# Side-chain recognition between a minibinder and a DUF2384 domain-containing protein

The starting design was a helical minibinder of 74 residues, directed at a DUF2384 domain-containing protein from Gammaproteobacteria.

Target sequence: MATATLKSFKPKLPHKANFWFMLGIEDAETGRTDAVHKGFEPKVYRNIVERVKLSQSEFQHVTLIPVSTIKRRLKNEERFNTQESDAIYRLAMLLKLATELFDDEERALGWMRENVYGLGGKRPLDMVSTTVDFEIVKDLIGRLEHGVFS

Starting design: MSKEAREYKKKFKEYLSELKSKGGIPKHMAEFIEDQFEKNLKIAENDPEAREEALNKLKNIVNLLEEFLEEMAQ

Predicted structure:
């Protein structure tokens, strides 16, 4: 921490370089793996629902974590377990990949909520709940990226 | 505009219109794809050094829309 900067200098954090940090997740890839295994703290939940703009019931729908579990984790400041944290991680990764593709978080959030024919009429948000579904939406993002940028 | 770019633009309009009429493309995705197509079309028209790369990107976008249409037919 720079001691000289109390009132003269507060650098802006680069949003893309600090995506994981702003959610409260270790930024280095090995740190993210360890964090999922250890379980995310409730602050990660608070940050991601604010950023994606999800209610508790919507978060339950997306991650399959019951609202009762969410409330208990928050009340007791208790870590989510590994499986719950892996689902939260997929949600964060969806936001990251969509934002990078569109280079516009608002457009990414809108797209994540639209029904997509290629996803069986589901929303990209609906594809977070399992690894099988999540791989399908990652493949779609990759196809868009390849078709547009390569 | 080159003949190649004109052909891609014709296919692009046709395929995108069909996807929109059949509800096969989300609004935000369609807007993104339109923006990228127009960007590369302008590059192909105005930048001789980047023209070949831009034309290839136009082709890739047209192929992507064709893939979406084919998936809808299944």
């Amino acid at each position: 921490m720079a001691t000289a900067t109390l009132k003269s200098f507060k650098p802006k954090l680069p949003h893309k370089a600090n995506f994981w940090f702003m959610l409260g997740i270790e930024d280095a890839e090995t740190g993210r793996t360890d964090a999922v295994h250890k379980g995310f703290e409730p602050k990660v939940y608070r940050n991601i629902v604010e950023r994606v703009k999800l209610s508790q019931s919507e978060f339950q729908h997306v991650t399959l974590i019951p609202v009762s579990t969410i409330k208990r984790r928050l009340k007791n400041e208790e870590r989510f377990n590994t499986q719950e944290s892996d689902a939260i991680y997929r949600l964060a990764m969806l936001l990251k990949l969509a934002t990078e593709l569109f280079d516009d978080e608002e457009r990414a959030l809108g797209w994540m909520r639209e029904n997509v024919y290629g996803l069986g009429g589901k929303r990209p948000l609906d594809m977070v709940s399992t690894t099988v579904d999540f791989e399908i939406v990652k493949d779609l993002i990759g196809r868009l990226e390849h078709g547009v940028f390569s | 505009m080159s003949k190649e770019a004109r052909e891609y633009k014709k296919k692009f309009k046709e395929y995108l219109s069909e996807l929109k009429s059949k509800g096969g493309i989300p609004k935000h995705m369609a807007e993104f794809i339109e923006d990228q197509f127009e960007k590369n079309l302008k590059i192909a028209e105005n930048d001789p050094e980047a023209r070949e790369e831009a034309l290839n990107k136009l082709k890739n976008i047209v192929n992507l829309l064709e893939e979406f249409l084919e998936e809808m037919a299944q």

Every structure and effect described here was computed, and none was confirmed by experiment.

The binder met the target through its second and third helices and the loop preceding helix 2. Binder P26, K27 and H28 gathered around target E114, while F32 lay against a hydrophobic patch formed by target L101, F102, V148 and F149. Nearby, binder D35 formed a salt bridge with target R107. Along helix 3, binder I61, L64 and F68 covered target V148, L144 and L140. Binder E67 and E71 paired with target R143, and binder M72 rested on target Y117.

1. Against the target, the M72K form was predicted to perform far worse than the starting design, which remained the running best. Methionine, near the end of helix 3, had lain against target Y117, and with lysine the binder could not be placed reliably. The aromatic ring probably suited an uncharged, polarizable neighbour better than a charged one.

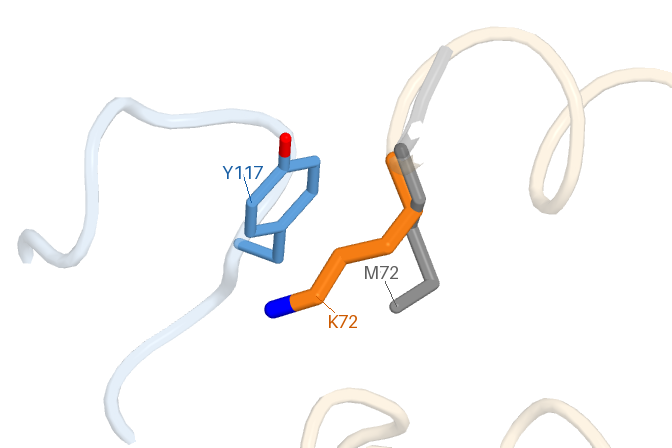
M72K beside target Y117, with the variant laid onto the earlier pose, the old side chain in gray, the new one in orange and the target residue in blue. Throughout, dashed lines are the polar contacts of just the one model drawn; the text counts only contacts that most of the models share.

2. Once E71D was made, the modelled interaction with the target was undermined. Aspartate kept the salt bridge from helix 3 to target R143, but binder I61 lost contact with target V148. Reaching the arginine with a shorter acid may have required a small shift of the helix.

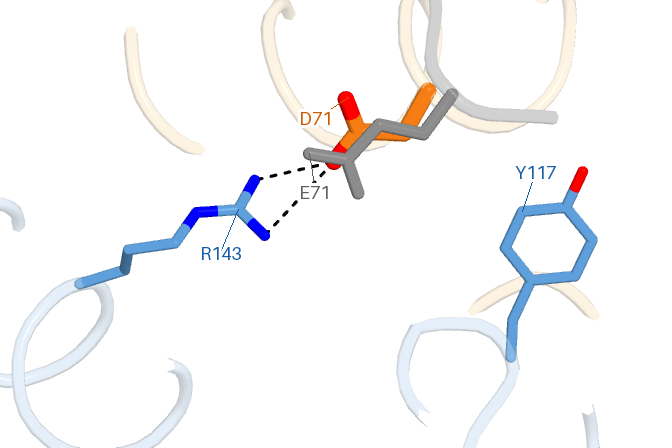
E71D with target Y117 and R143.

3. Relative to the running best, N60Y weakened the predicted association. Asparagine in helix 3 had touched target G147. Tyrosine did so too, while also reaching target H146 and hydrogen bonding to the backbone of R143. Target L144 gained binder I33 as a neighbour but lost F68, suggesting that the larger ring disturbed packing worth more than the contacts it added.

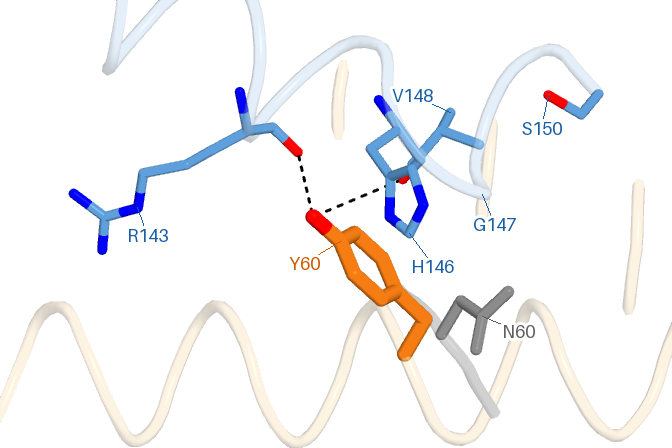
N60Y with target R143, H146, G147, V148 and S150.

4. Once L64F was introduced, the design was expected to bind far more weakly. Leucine in helix 3 had sat against target L144, whereas the mutant had no dependable binding geometry. Both side chains are hydrophobic, so the likely difficulty was fitting a broad, rigid ring into a space suited to leucine.

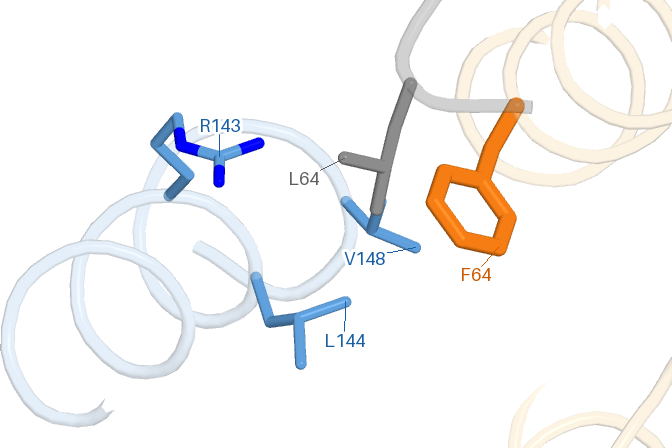
L64F with target R143, L144 and V148.

5. The D35N form performed far worse than the running best in the prediction. Aspartate in helix 2 had paired with target R107, and with the neutral amide the arrangement of the complex became uncertain. Because the two side chains are nearly identical in size, the result pointed to the negative charge as the useful feature.

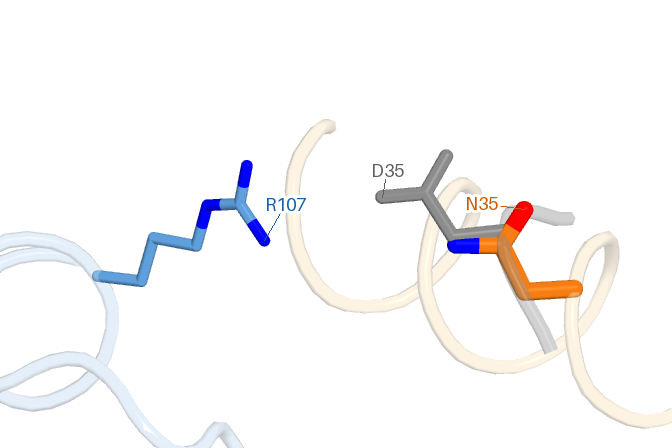
D35N with target R107.

6. Once K39L was made, the computed interaction was greatly strengthened, and this design became the running best. Neither lysine nor leucine at this helix 2 position made a persistent contact with the target, so the contacts did not explain the gain. Leucine favours helices and may have steadied the binder's own fold.

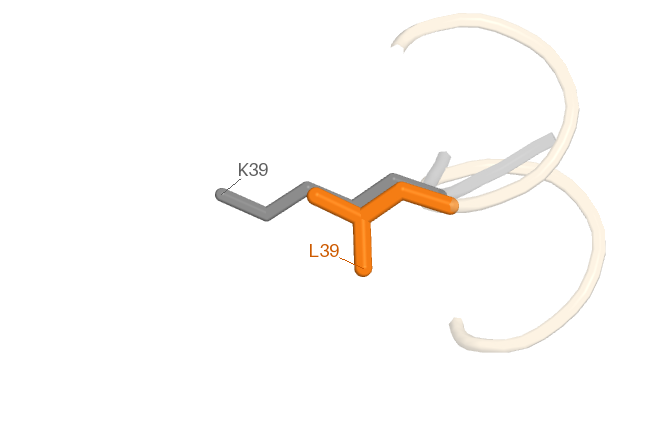
K39L, with no target residue near enough to be drawn.

7. Relative to the running best, now carrying K39L, E71I greatly weakened the predicted association. Glutamate had formed a salt bridge with target R143, which isoleucine cannot do, and no well-defined complex emerged. Loss of the charge was a plausible cause, perhaps compounded by placing a β-branched residue in a helix.

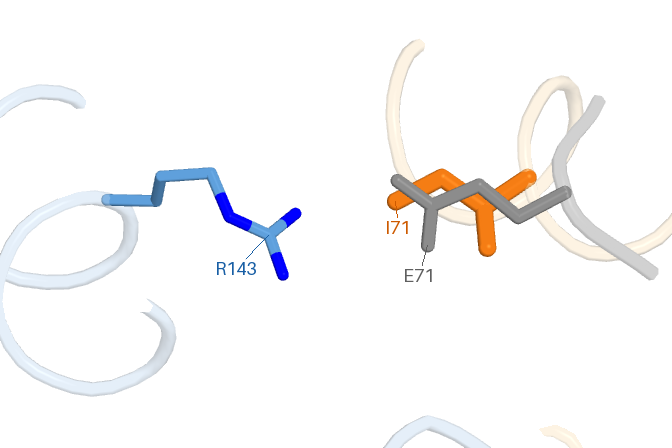
E71I with target R143.

8. Once E71D was introduced alongside K39L, the design became a weaker binder in the model. The salt bridge to target R143 again survived. Elsewhere, binder M29 met target W111 and binder L64 met target G147, while binder K57 parted from target S150. The same setback in two backgrounds suggested that glutamate's reach mattered as well as its charge.

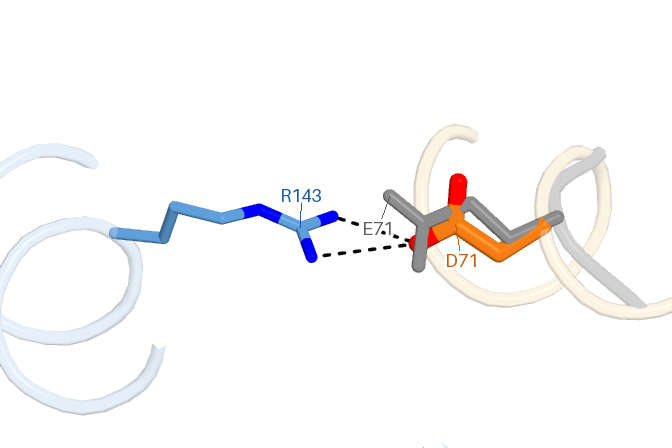
E71D with target R143, the old binder laid onto the new pose.

9. Against the target, the I61M form was predicted to perform better than the running best, and the mutation was carried forward with K39L. Like isoleucine, methionine in helix 3 lay against target V148, and binder M29 now touched target W111 as well. The flexible, unbranched chain may have let the hydrophobic surfaces settle together more closely.

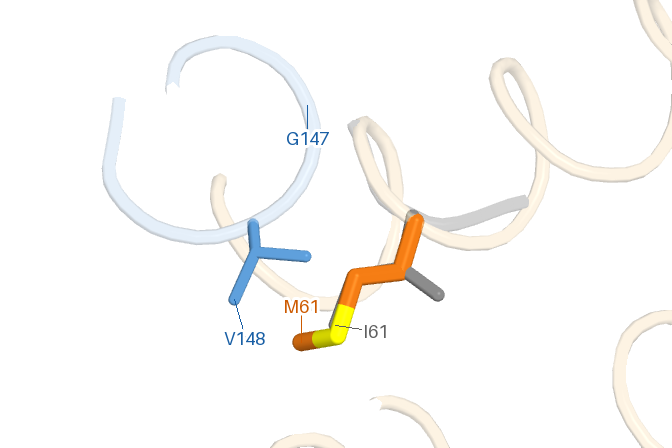
I61M with target G147 and V148.

10. Once E71W was made, the modelled interaction was severely undermined. Tryptophan exchanged the salt bridge for packing against target G118, L140 and R143, while binder F68 lost its contacts with L140 and R143. The indole apparently competed with F68 for the same surface and, like isoleucine, offered the arginine no countercharge.

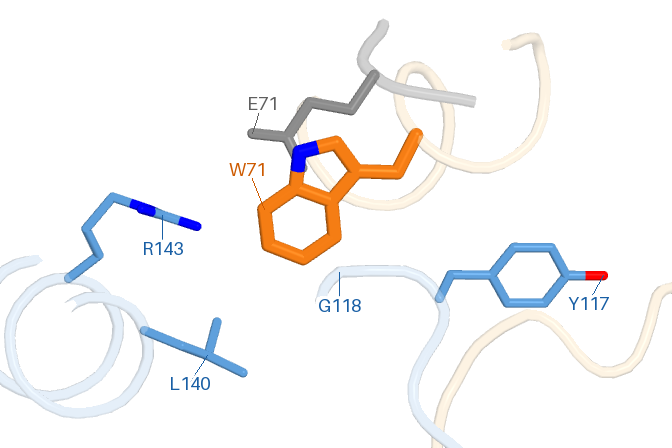
E71W with target Y117, G118, L140 and R143.

11. Relative to the running best, F32L did not appreciably alter the predicted association, and it was not kept. Phenylalanine in helix 2 had contacted target L101, F102, R107, V148 and F149, of which leucine retained L101, F102 and F149. Binder H28 also reached target F102, while binder P26 left target W111. A smaller aliphatic group seemed sufficient to cover the core of this patch.

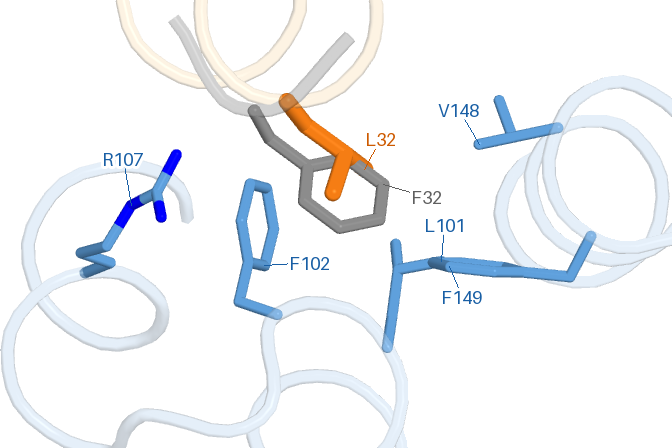
F32L with target L101, F102, R107, V148 and F149.

12. With H28S introduced, the design was expected to bind about as tightly as before, so histidine stayed. Early in helix 2, it had lain against target R107, G110, W111 and E114. Serine's packing was confined to W111, but it preserved the hydrogen bonding to E114, including that through the backbone. These polar interactions probably mattered more than the breadth of the ring.

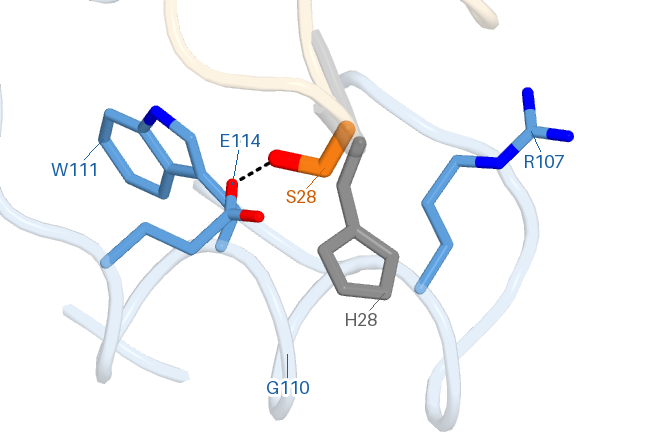
H28S with target R107, G110, W111 and E114.

13. The M29E form performed better against the target in the prediction, and the mutation joined K39L and I61M in the running best. Methionine in helix 2 had touched target W111 and L144. Glutamate maintained that packing and added a hydrogen bond to W111. Its methylene groups can lie on a nonpolar surface while its carboxylate accepts a bond from an indole NH, a combination that plausibly accounted for the gain.

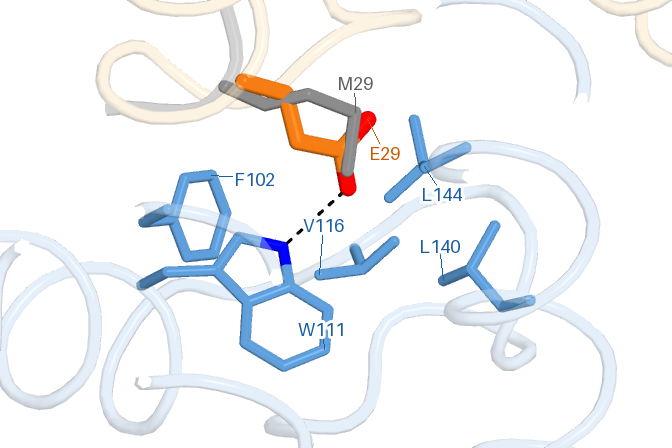
M29E with target F102, W111, V116, L140 and L144.

14. Once A50K was made, the computed interaction was preserved much as in the running best, and the mutation was not adopted. Neither residue at this helix 3 position engaged the target consistently, which probably explained why the added length and charge were tolerated.

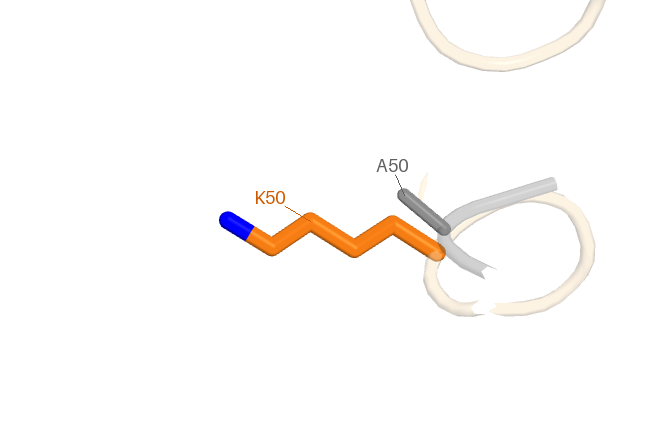
A50K, with no target residue near enough to be drawn.

15. Relative to the running best, which now contained M29E, H28S again left the predicted association essentially unchanged and was not retained. Serine once more gave up histidine's wider packing but kept the contact with target W111 and the hydrogen bonding to target E114. The new acid next door did not appear to make the ring any more necessary.

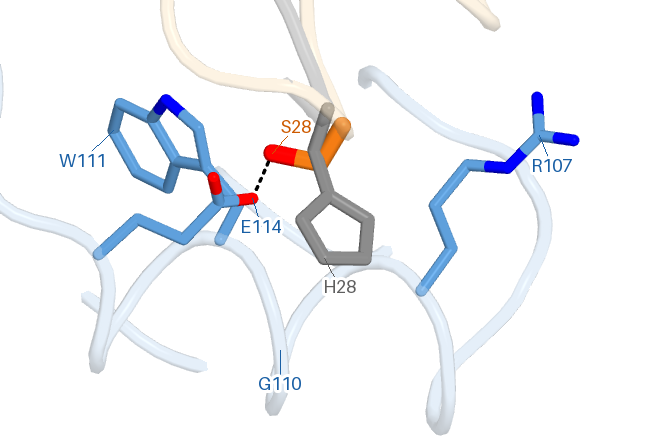
H28S with target R107, G110, W111 and E114.

16. Once G23I was introduced, the design became a far weaker binder in the model. This loop glycine had only grazed target Y117, yet the mutant could not be positioned with confidence. So slight a contact did not explain the loss. Isoleucine may have crowded the tyrosine or prevented a backbone turn accessible to glycine.

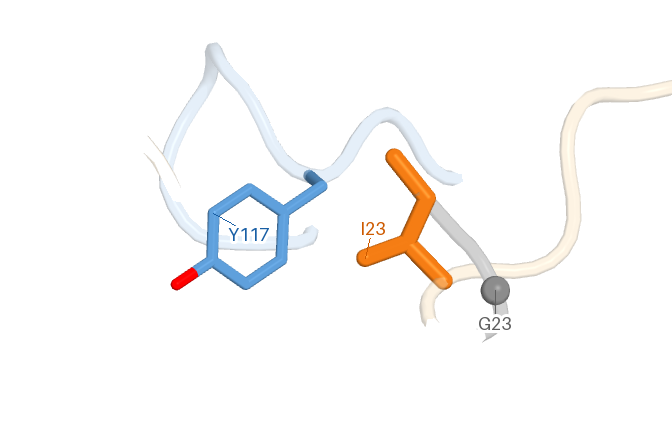
G23I with target Y117, the variant laid onto the earlier pose.

17. Against the target, the L64G form was predicted to perform far worse than the running best. Glycine removed the side chain that had covered target L144, and no reliable arrangement of the complex remained. It may also have loosened helix 3. Taken with L64F, the result suggested that this site required a hydrophobic group of about leucine's size and shape.

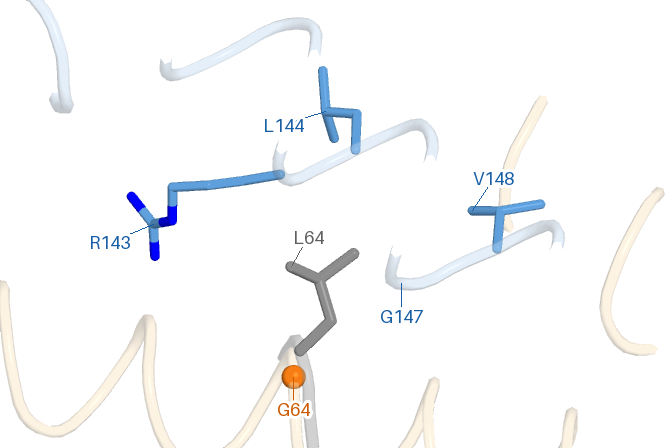
L64G with target R143, L144, G147 and V148, the variant laid onto the earlier pose.

The best design overall combined M29E, K39L and I61M. It was predicted to perform far better than the starting design, and its interface was modelled with confidence. In that complex, binder M61 also formed a backbone-to-backbone hydrogen bond with target G147, and binder N60 hydrogen bonded to the backbone of target S150.

Final design: MSKEAREYKKKFKEYLSELKSKGGIPKHEAEFIEDQFELNLKIAENDPEAREEALNKLKNMVNLLEEFLEEMAQ

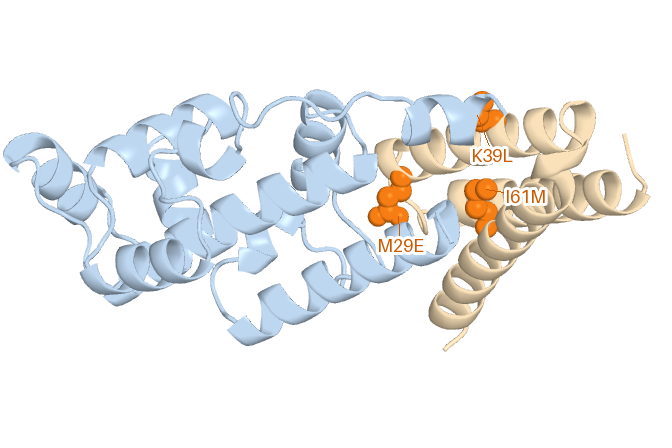
The whole final complex, with the target in pale blue, the binder in pale orange and the side chains that differ from the start as orange spheres.

For this target, the predictions favoured a closely fitted hydrophobic face flanked by acids. On the binder, that face comprised phenylalanine or leucine at 32 over target L101, F102 and F149, methionine at 61 on V148, leucine at 64 on L144, and methionine at 72 on Y117, with binder F68 left undisturbed. The preferred acids were aspartate at 35 for target R107, glutamate at 29 for W111, and glutamate at 71, which shared target R143 with binder E67. Either histidine or serine served at binder position 28, where each hydrogen bonded to target E114. Leucine was strongly favoured over lysine at 39 despite having no steady partner on the target.

The predictions argued against neutralizing binder D35, shortening or removing the acid at 71, putting lysine at 72, introducing aromatic bulk at 60, 64 or 71, stripping the side chain from 64, or replacing the loop glycine at 23 with a branched residue such as isoleucine.